# Substitutions in a nanobody against a YbjN domain protein

The target is a YbjN domain-containing protein from Chloroflexota.

Target sequence: MIQTYFNQLEAAFAQFTAVSFVLESAIHLEPRPGNQGYVYGTVVFTDQSRFFFREYLDVAAGKIEKLMYTYHYQDAANQLLFRYDNAQHKPALLFLEHKHIGDTDIIQADAPVLSEVLLEIAQMREWV

Starting nanobody, numbered sequentially like the target: QVQLQESGGGLVQAGGSLRLSCVASGRTDGLEIFVWFRQAPGKERKFVAAILPQLPLYAESVKGRFTISRDNAKNTVHLQMNSLKPEDTAVYYCHSYDGRYDEKYWGKGTQVTVSS

All structures and binding outcomes here are computational predictions, and none has been measured.

## Leu52Tyr + Leu57Ser + Tyr97Val

Does the nanobody bind better with these substitutions than the starting design, its parent?

Prediction: no, worse. In the parent, CDR2 residues Leu52 and Leu57 lie against the target's Phe16, with Leu57 also reaching Leu119, while CDR3's Tyr97 meets the target's Phe21 and Trp127. The variant has no reliable placement. Disturbing both hydrophobic patches may be responsible, but no single substitution can be blamed.

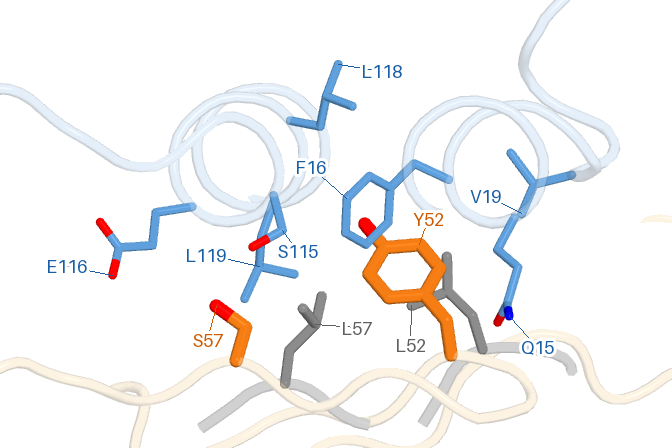
Leu52Tyr and Leu57Ser near the target's Phe16 and Leu119, with old side chains gray, new ones orange and target residues blue. Here and below, any dashes link polar atoms that lie close in one sampled model; only those that persist from model to model count as bonds in the text.

## Tyr97Trp

Does Tyr97Trp hurt or help binding?

Prediction: it hurts. Tryptophan keeps an aromatic ring to offer the target's Phe21 and Trp127, yet the binding mode becomes uncertain. Its broader double ring may fit poorly where tyrosine sits.

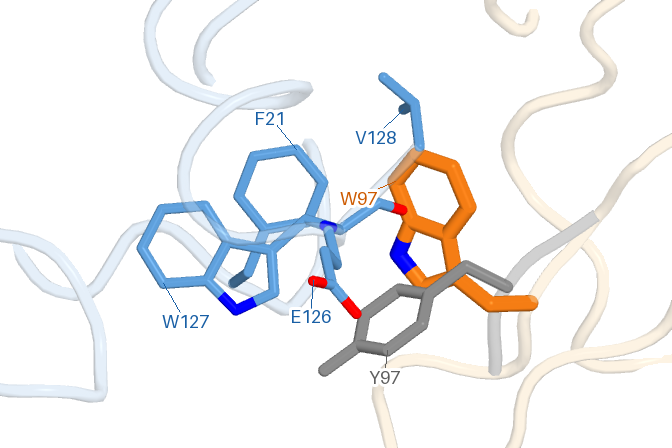
Tyr97Trp overlaid on the parent's pose, beside the target's Phe21 and Trp127.

## Gly30Ser + Glu32Asp + Leu52Ala

How should this variant rank against the parent in binding?

Prediction: far above it, making this the new parent. In CDR1, Ser30 grazes the target's Ser20, where glycine had no steady contact. Asp32 keeps glutamate's contacts with the target's Val19 and Ser20 and the hydrogen bond to Ser20's backbone, but loses the bond to its side chain. Ala52 only brushes the target's Gln15, Phe16 and Val19.

Nearby, the binder's Pro53 gains contact with the target's Gln15, Gln54 forms a backbone hydrogen bond to that same residue, and Leu57 reaches the target's Ser115. The binder's Glu60 also no longer sits close to the target's like-charged Glu116. The nanobody may be settling differently, though the credit cannot be divided among the substitutions.

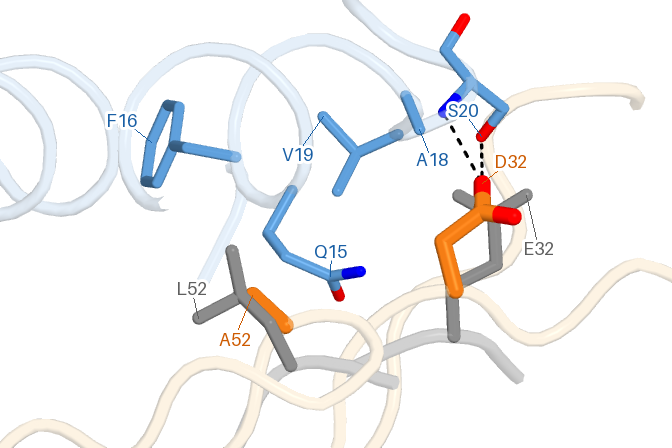
Glu32Asp and Leu52Ala beside the target's Gln15, Phe16, Val19 and Ser20.

## Ser30Thr + Leu55Met + Tyr97His

Does this combination improve binding?

Prediction: no, it is far worse. It alters Ser30 at the interface's edge, CDR2's Leu55 against the target's Ala12, and Tyr97 against the target's Phe21 and Trp127. No dependable pose emerges. Histidine's smaller, more polar ring may cover those aromatics poorly, but its effect is not isolated.

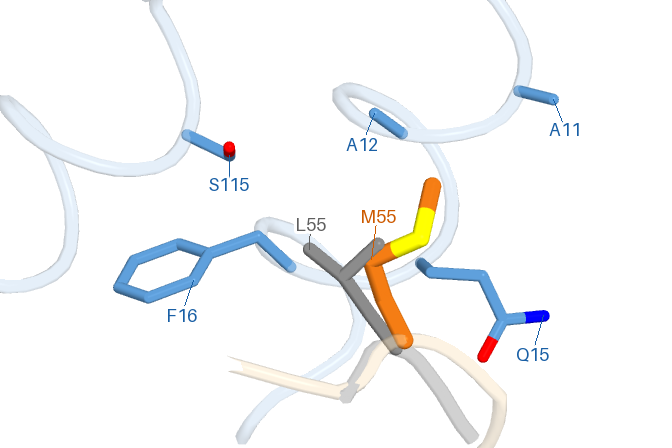
Leu55Met overlaid on the parent's pose, near the target's Ala12, Gln15 and Phe16.

## Ile33Trp

Is Ile33Trp a help or a hindrance to binding?

Prediction: a large hindrance. CDR1's Ile33 rests against Val128, the target's last residue, in a compact hydrophobic pairing. With tryptophan, the nanobody cannot be placed reliably, which suggests too little room for so large a ring.

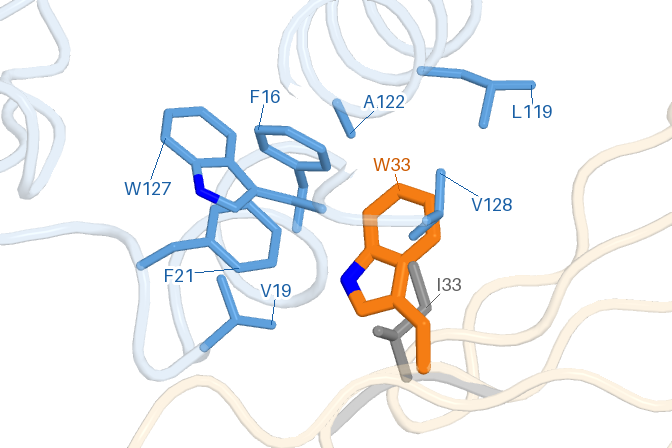
Ile33Trp among the target's Phe16, Val19, Phe21, Trp127 and Val128.

## Asp32Glu + Tyr97Ile + Gly99Leu

Where does this variant rank in binding relative to the parent?

Prediction: far below it. The parent's Asp32 and CDR3's Gly99 both hydrogen-bond to the target's Ser20, while Tyr97 covers neighboring Phe21. All these positions face the same target loop, and changing them together leaves the pose unresolved and the individual effects unknown.

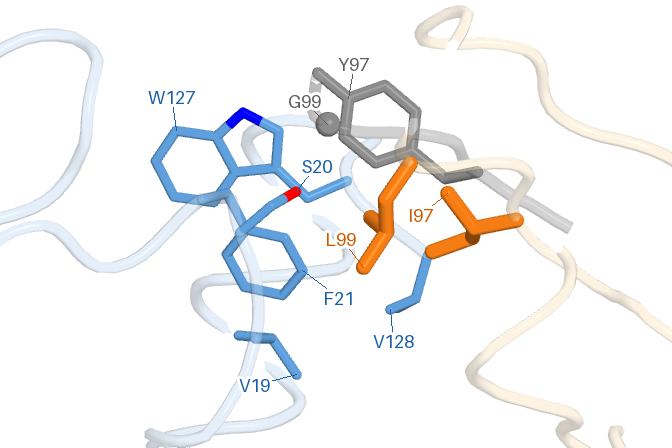
Gly99Leu and Tyr97Ile near the target's Ser20, Phe21 and Trp127.

## Tyr97Ile

Does the nanobody bind better with Tyr97Ile alone?

Prediction: no, far worse. This substitution is enough by itself to leave the complex without a credible arrangement. Isoleucine is hydrophobic, but short and branched, and probably cannot reach across the target's Phe21 and Trp127 as tyrosine does.

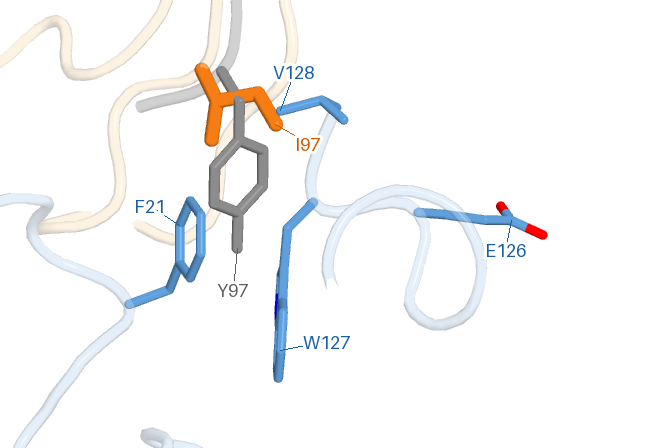
Tyr97Ile beside the target's Phe21, Trp127 and Val128.

## Asp32Glu + Pro53Leu + Lys104Arg

Do these substitutions hurt or help binding?

Prediction: they hurt. Glu32 regains the hydrogen bond to the target's Ser20 side chain. In CDR2, Leu53 keeps proline's contact with the target's Gln15 but loses Ala18. In CDR3, Arg104 retains lysine's hydrogen bond to the backbone of the target's Glu126, without the salt bridge or close packing. The binder's Ile33, Ala52 and Leu55 pick up contacts, so this mixed picture identifies no clear cause.

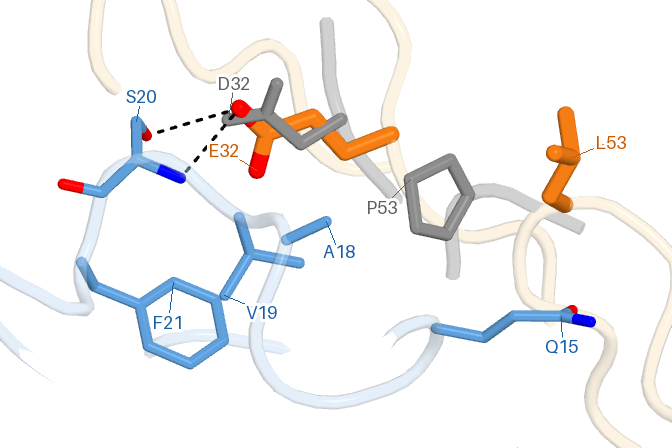
Asp32Glu and Pro53Leu near the target's Gln15, Ala18, Val19 and Ser20.

## Ser30Leu

How does Ser30Leu rank against the parent in binding?

Prediction: below it. Serine just skims the target's Ser20, and leucine makes no lasting contact. So small a loss hardly explains the result, although an exposed hydrophobic side chain may suit this edge of CDR1 poorly.

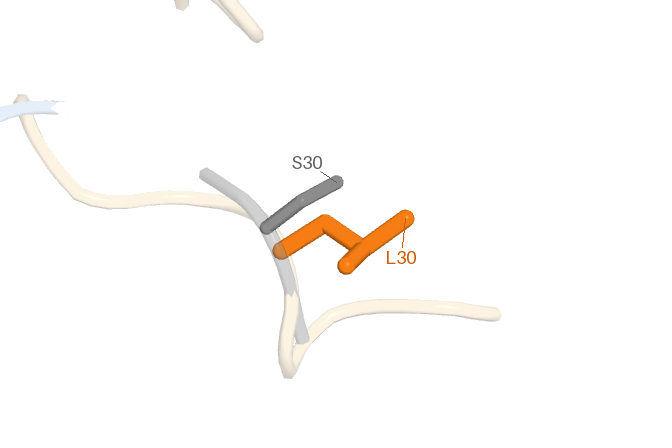
Ser30Leu, with no target residue close enough to be drawn.

## Gly99Ser

Is binding stronger with Gly99Ser?

Prediction: no, it is far weaker. Serine replaces glycine's backbone hydrogen bond to the target's Ser20 with a side-chain bond, and touches the target's Phe21. Elsewhere, the binder's Lys104 loses its bond to the backbone of the target's Glu126, and the binder's Glu60 again approaches the target's Glu116. Even a small side chain here may shift CDR3 and the nanobody's seating.

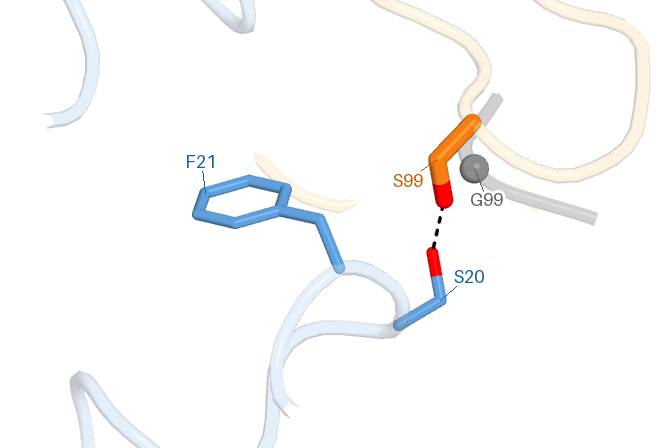
Gly99Ser beside the target's Ser20 and Phe21.

## Pro53Asn

Does Pro53Asn harm or aid binding?

Prediction: it aids binding, and the variant becomes the parent. Proline simply rests against the target's Gln15 and Ala18, whereas asparagine hydrogen-bonds to the backbone of both. Its short amide appears well suited to the backbone groups available where the target's helix gives way to a loop.

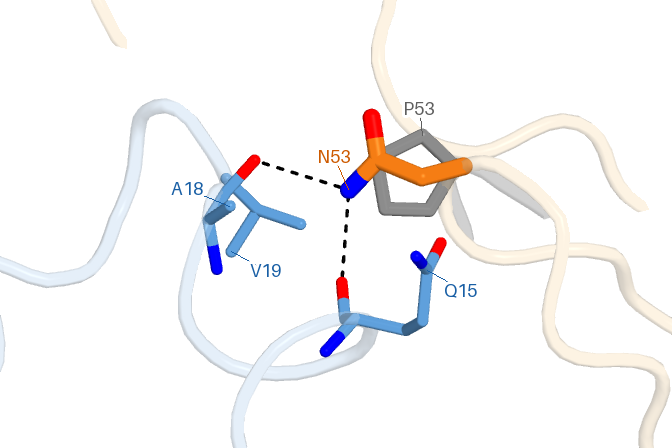
Pro53Asn near the target's Gln15, Ala18 and Val19.

## Asp32Tyr

Where should Asp32Tyr be placed relative to the parent in binding?

Prediction: far below it. Asp32 touches the target's Val19 and hydrogen-bonds to the backbone of its Ser20. With tyrosine, no trustworthy pose is found. A bulky ring probably cannot reproduce the close backbone contact that aspartate and glutamate both make.

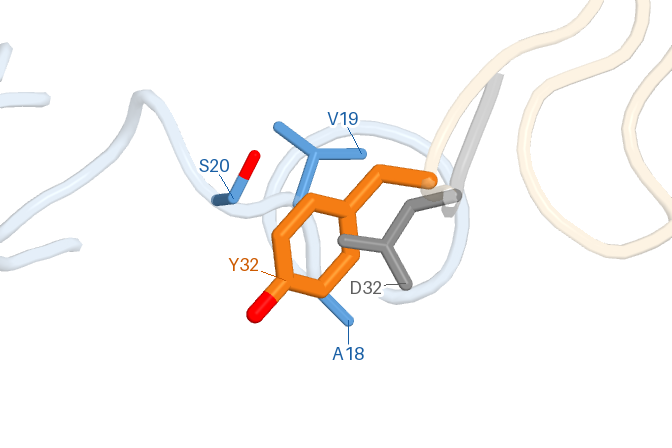
Asp32Tyr overlaid on the parent's pose, beside the target's Ala18, Val19 and Ser20.

## Ser30Asn + Leu55Val + Lys104Tyr

Does the nanobody bind better with this set?

Prediction: no, far worse. In the parent, Ser30 is peripheral, Leu55 spans the target's Ala12, Gln15 and Phe16, and Lys104 engages the target's Glu126. The variant's position on the target is uncertain. Valine may be too short to cover the helix, but either accompanying substitution could be responsible.

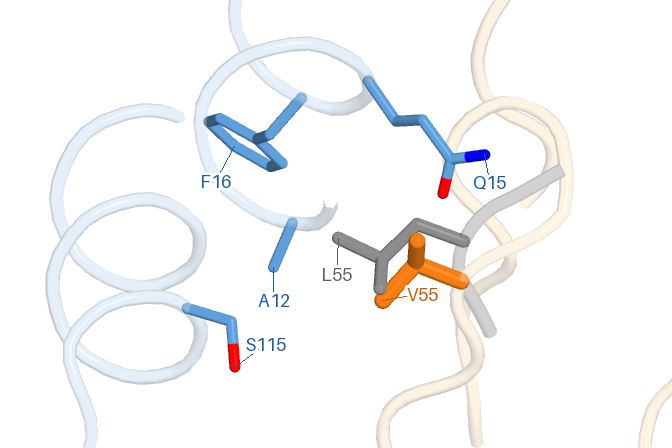
Leu55Val near the target's Ala12, Gln15 and Phe16.

## Asn53Phe + Leu57Val + Lys104Tyr

Does this trio hurt or help binding?

Prediction: it hurts greatly, and no convincing pose remains. Phenylalanine cannot make Asn53's side-chain hydrogen bonds, valine shortens the residue lying across the target's Phe16, Ser115 and Leu119, and tyrosine removes the charge facing the target's Glu126. Their separate costs cannot be told apart.

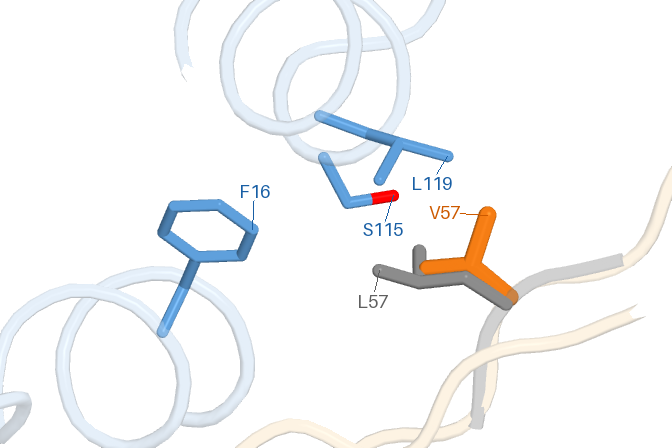
Leu57Val overlaid on the parent's pose, near the target's Phe16, Ser115 and Leu119.

## Leu55Met + Leu57Gly + Tyr97Arg

How should this variant's binding rank against the parent's?

Prediction: about level, so the parent stays. Gly57 gives up the target's Phe16 and scarcely reaches Ser115 and Leu119. Met55 keeps leucine's contacts and extends to those same two residues, possibly compensating. Arg97 still lies against the target's Phe21 and Trp127 and adds a hydrogen bond to Ser20, suggesting that a long side chain with a flat end can stand in for tyrosine in this setting.

The binder's Asp32 gains a bond to the target's Ser20, while Gly99 loses its own and Asn53 loses its bond to the target's Ala18. Gains and losses seem to balance.

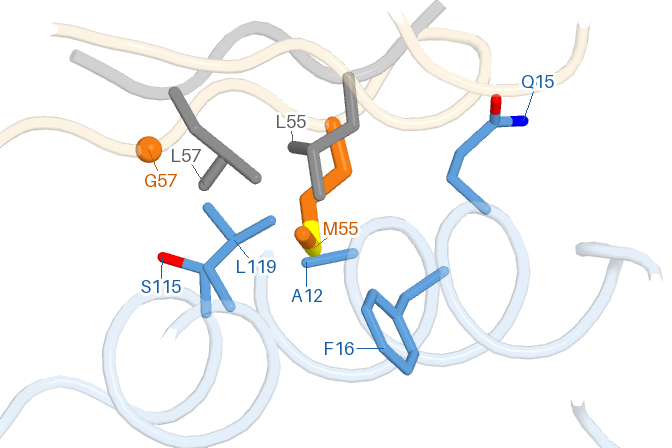
Leu55Met and Leu57Gly near the target's Ala12, Phe16, Ser115 and Leu119.

## Lys104His

Does Lys104His improve binding?

Prediction: yes, and the variant becomes the parent. Lysine makes a salt bridge with the target's Glu126 and a hydrogen bond to its backbone, while histidine makes only glancing contact. Meanwhile, the framework's Phe47 gains contact with the target's Val128. The contacts do not fully explain the gain, but an exposed salt bridge may be worth less than closer hydrophobic packing.

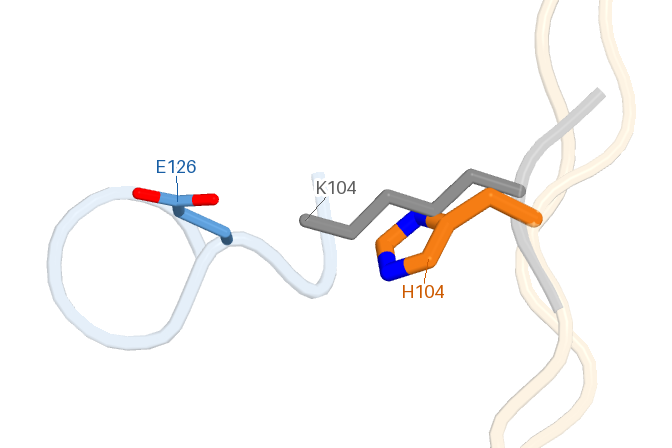
Lys104His beside the target's Glu126.

## Gly99Arg

Does Gly99Arg weaken or strengthen binding?

Prediction: it weakens binding greatly. Glycine's backbone hydrogen-bonds to the target's Ser20, whereas the arginine variant has no well-defined pose. Together with the serine result, this suggests that the position needs glycine's small size or backbone flexibility.

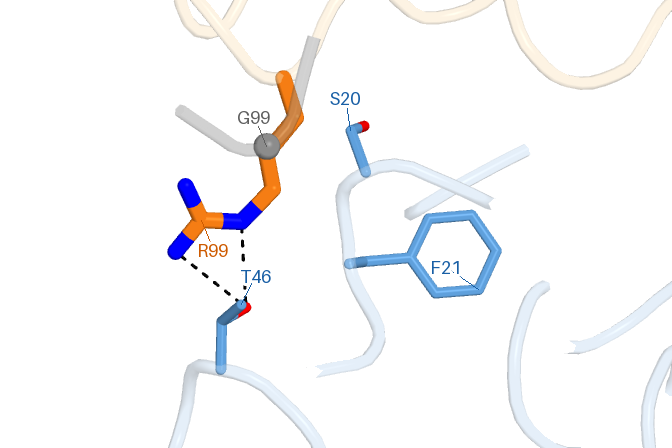
Gly99Arg near the target's Ser20, Phe21 and Thr46.

## Ala52Leu

Where does Ala52Leu rank against the parent in binding?

Prediction: about level, and alanine is kept. Ala52 touches the target's Phe16, while leucine also reaches Val19, Phe21 and Val128. However, the binder's Ile33 trades the target's Val128 for Val19, and Leu57 loses the target's Ser115. The larger side chain appears to redistribute packing without improving it.

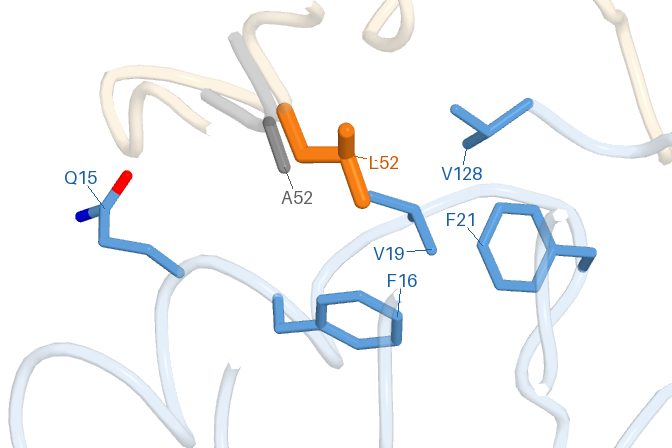
Ala52Leu among the target's Phe16, Val19, Phe21 and Val128.

## The resulting design

The best design carries Gly30Ser + Glu32Asp + Leu52Ala + Pro53Asn + Lys104His. It is predicted to bind far better than the starting nanobody, with a confidently modelled interface.

Final sequence: QVQLQESGGGLVQAGGSLRLSCVASGRTDSLDIFVWFRQAPGKERKFVAAIANQLPLYAESVKGRFTISRDNAKNTVHLQMNSLKPEDTAVYYCHSYDGRYDEHYWGKGTQVTVSS

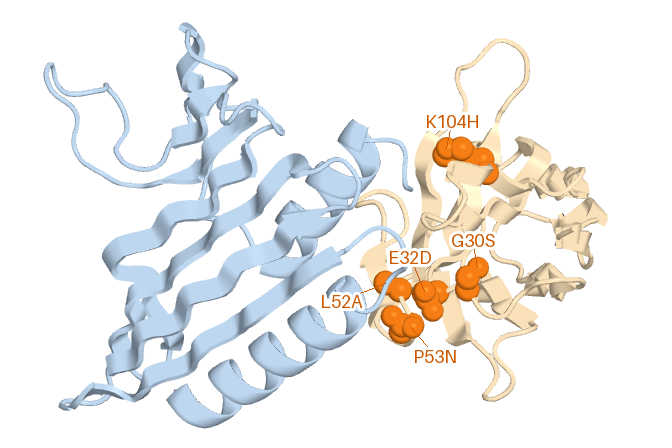
The final complex, with the target pale blue, the binder pale orange and side chains that differ from the start as orange spheres.

## What this target wants from a binder

The predictions favor hydrophobic coverage of two neighboring patches. On the target's helices, Ala12, Phe16 and Leu119 are covered by the binder's Leu55 and Leu57, helped by Phe47 and by alanine or leucine at 52. In its loops, Phe21, Trp127 and Val128 are met by the binder's Ile33, Val35, Phe37, Phe47, His95 and Tyr97. Tyrosine is the best-supported choice at 97, with arginine tolerated in one combination.

Around these patches, the predictions favor small residues that make hydrogen bonds involving the backbone: binder Asn53 to the target's Gln15 and Ala18, and binder Asp32 and Gly99 to the target's Ser20. The framework's Lys63 keeps a salt bridge with the target's Glu116 despite the nearby binder Glu60, but the bridge to the target's Glu126 appears dispensable, with histidine preferred over lysine at binder position 104.

The binder substitutions to avoid, by these predictions, are bulky rings at 32 or 33, leucine at 30, tryptophan or isoleucine at 97, and replacements for Gly99.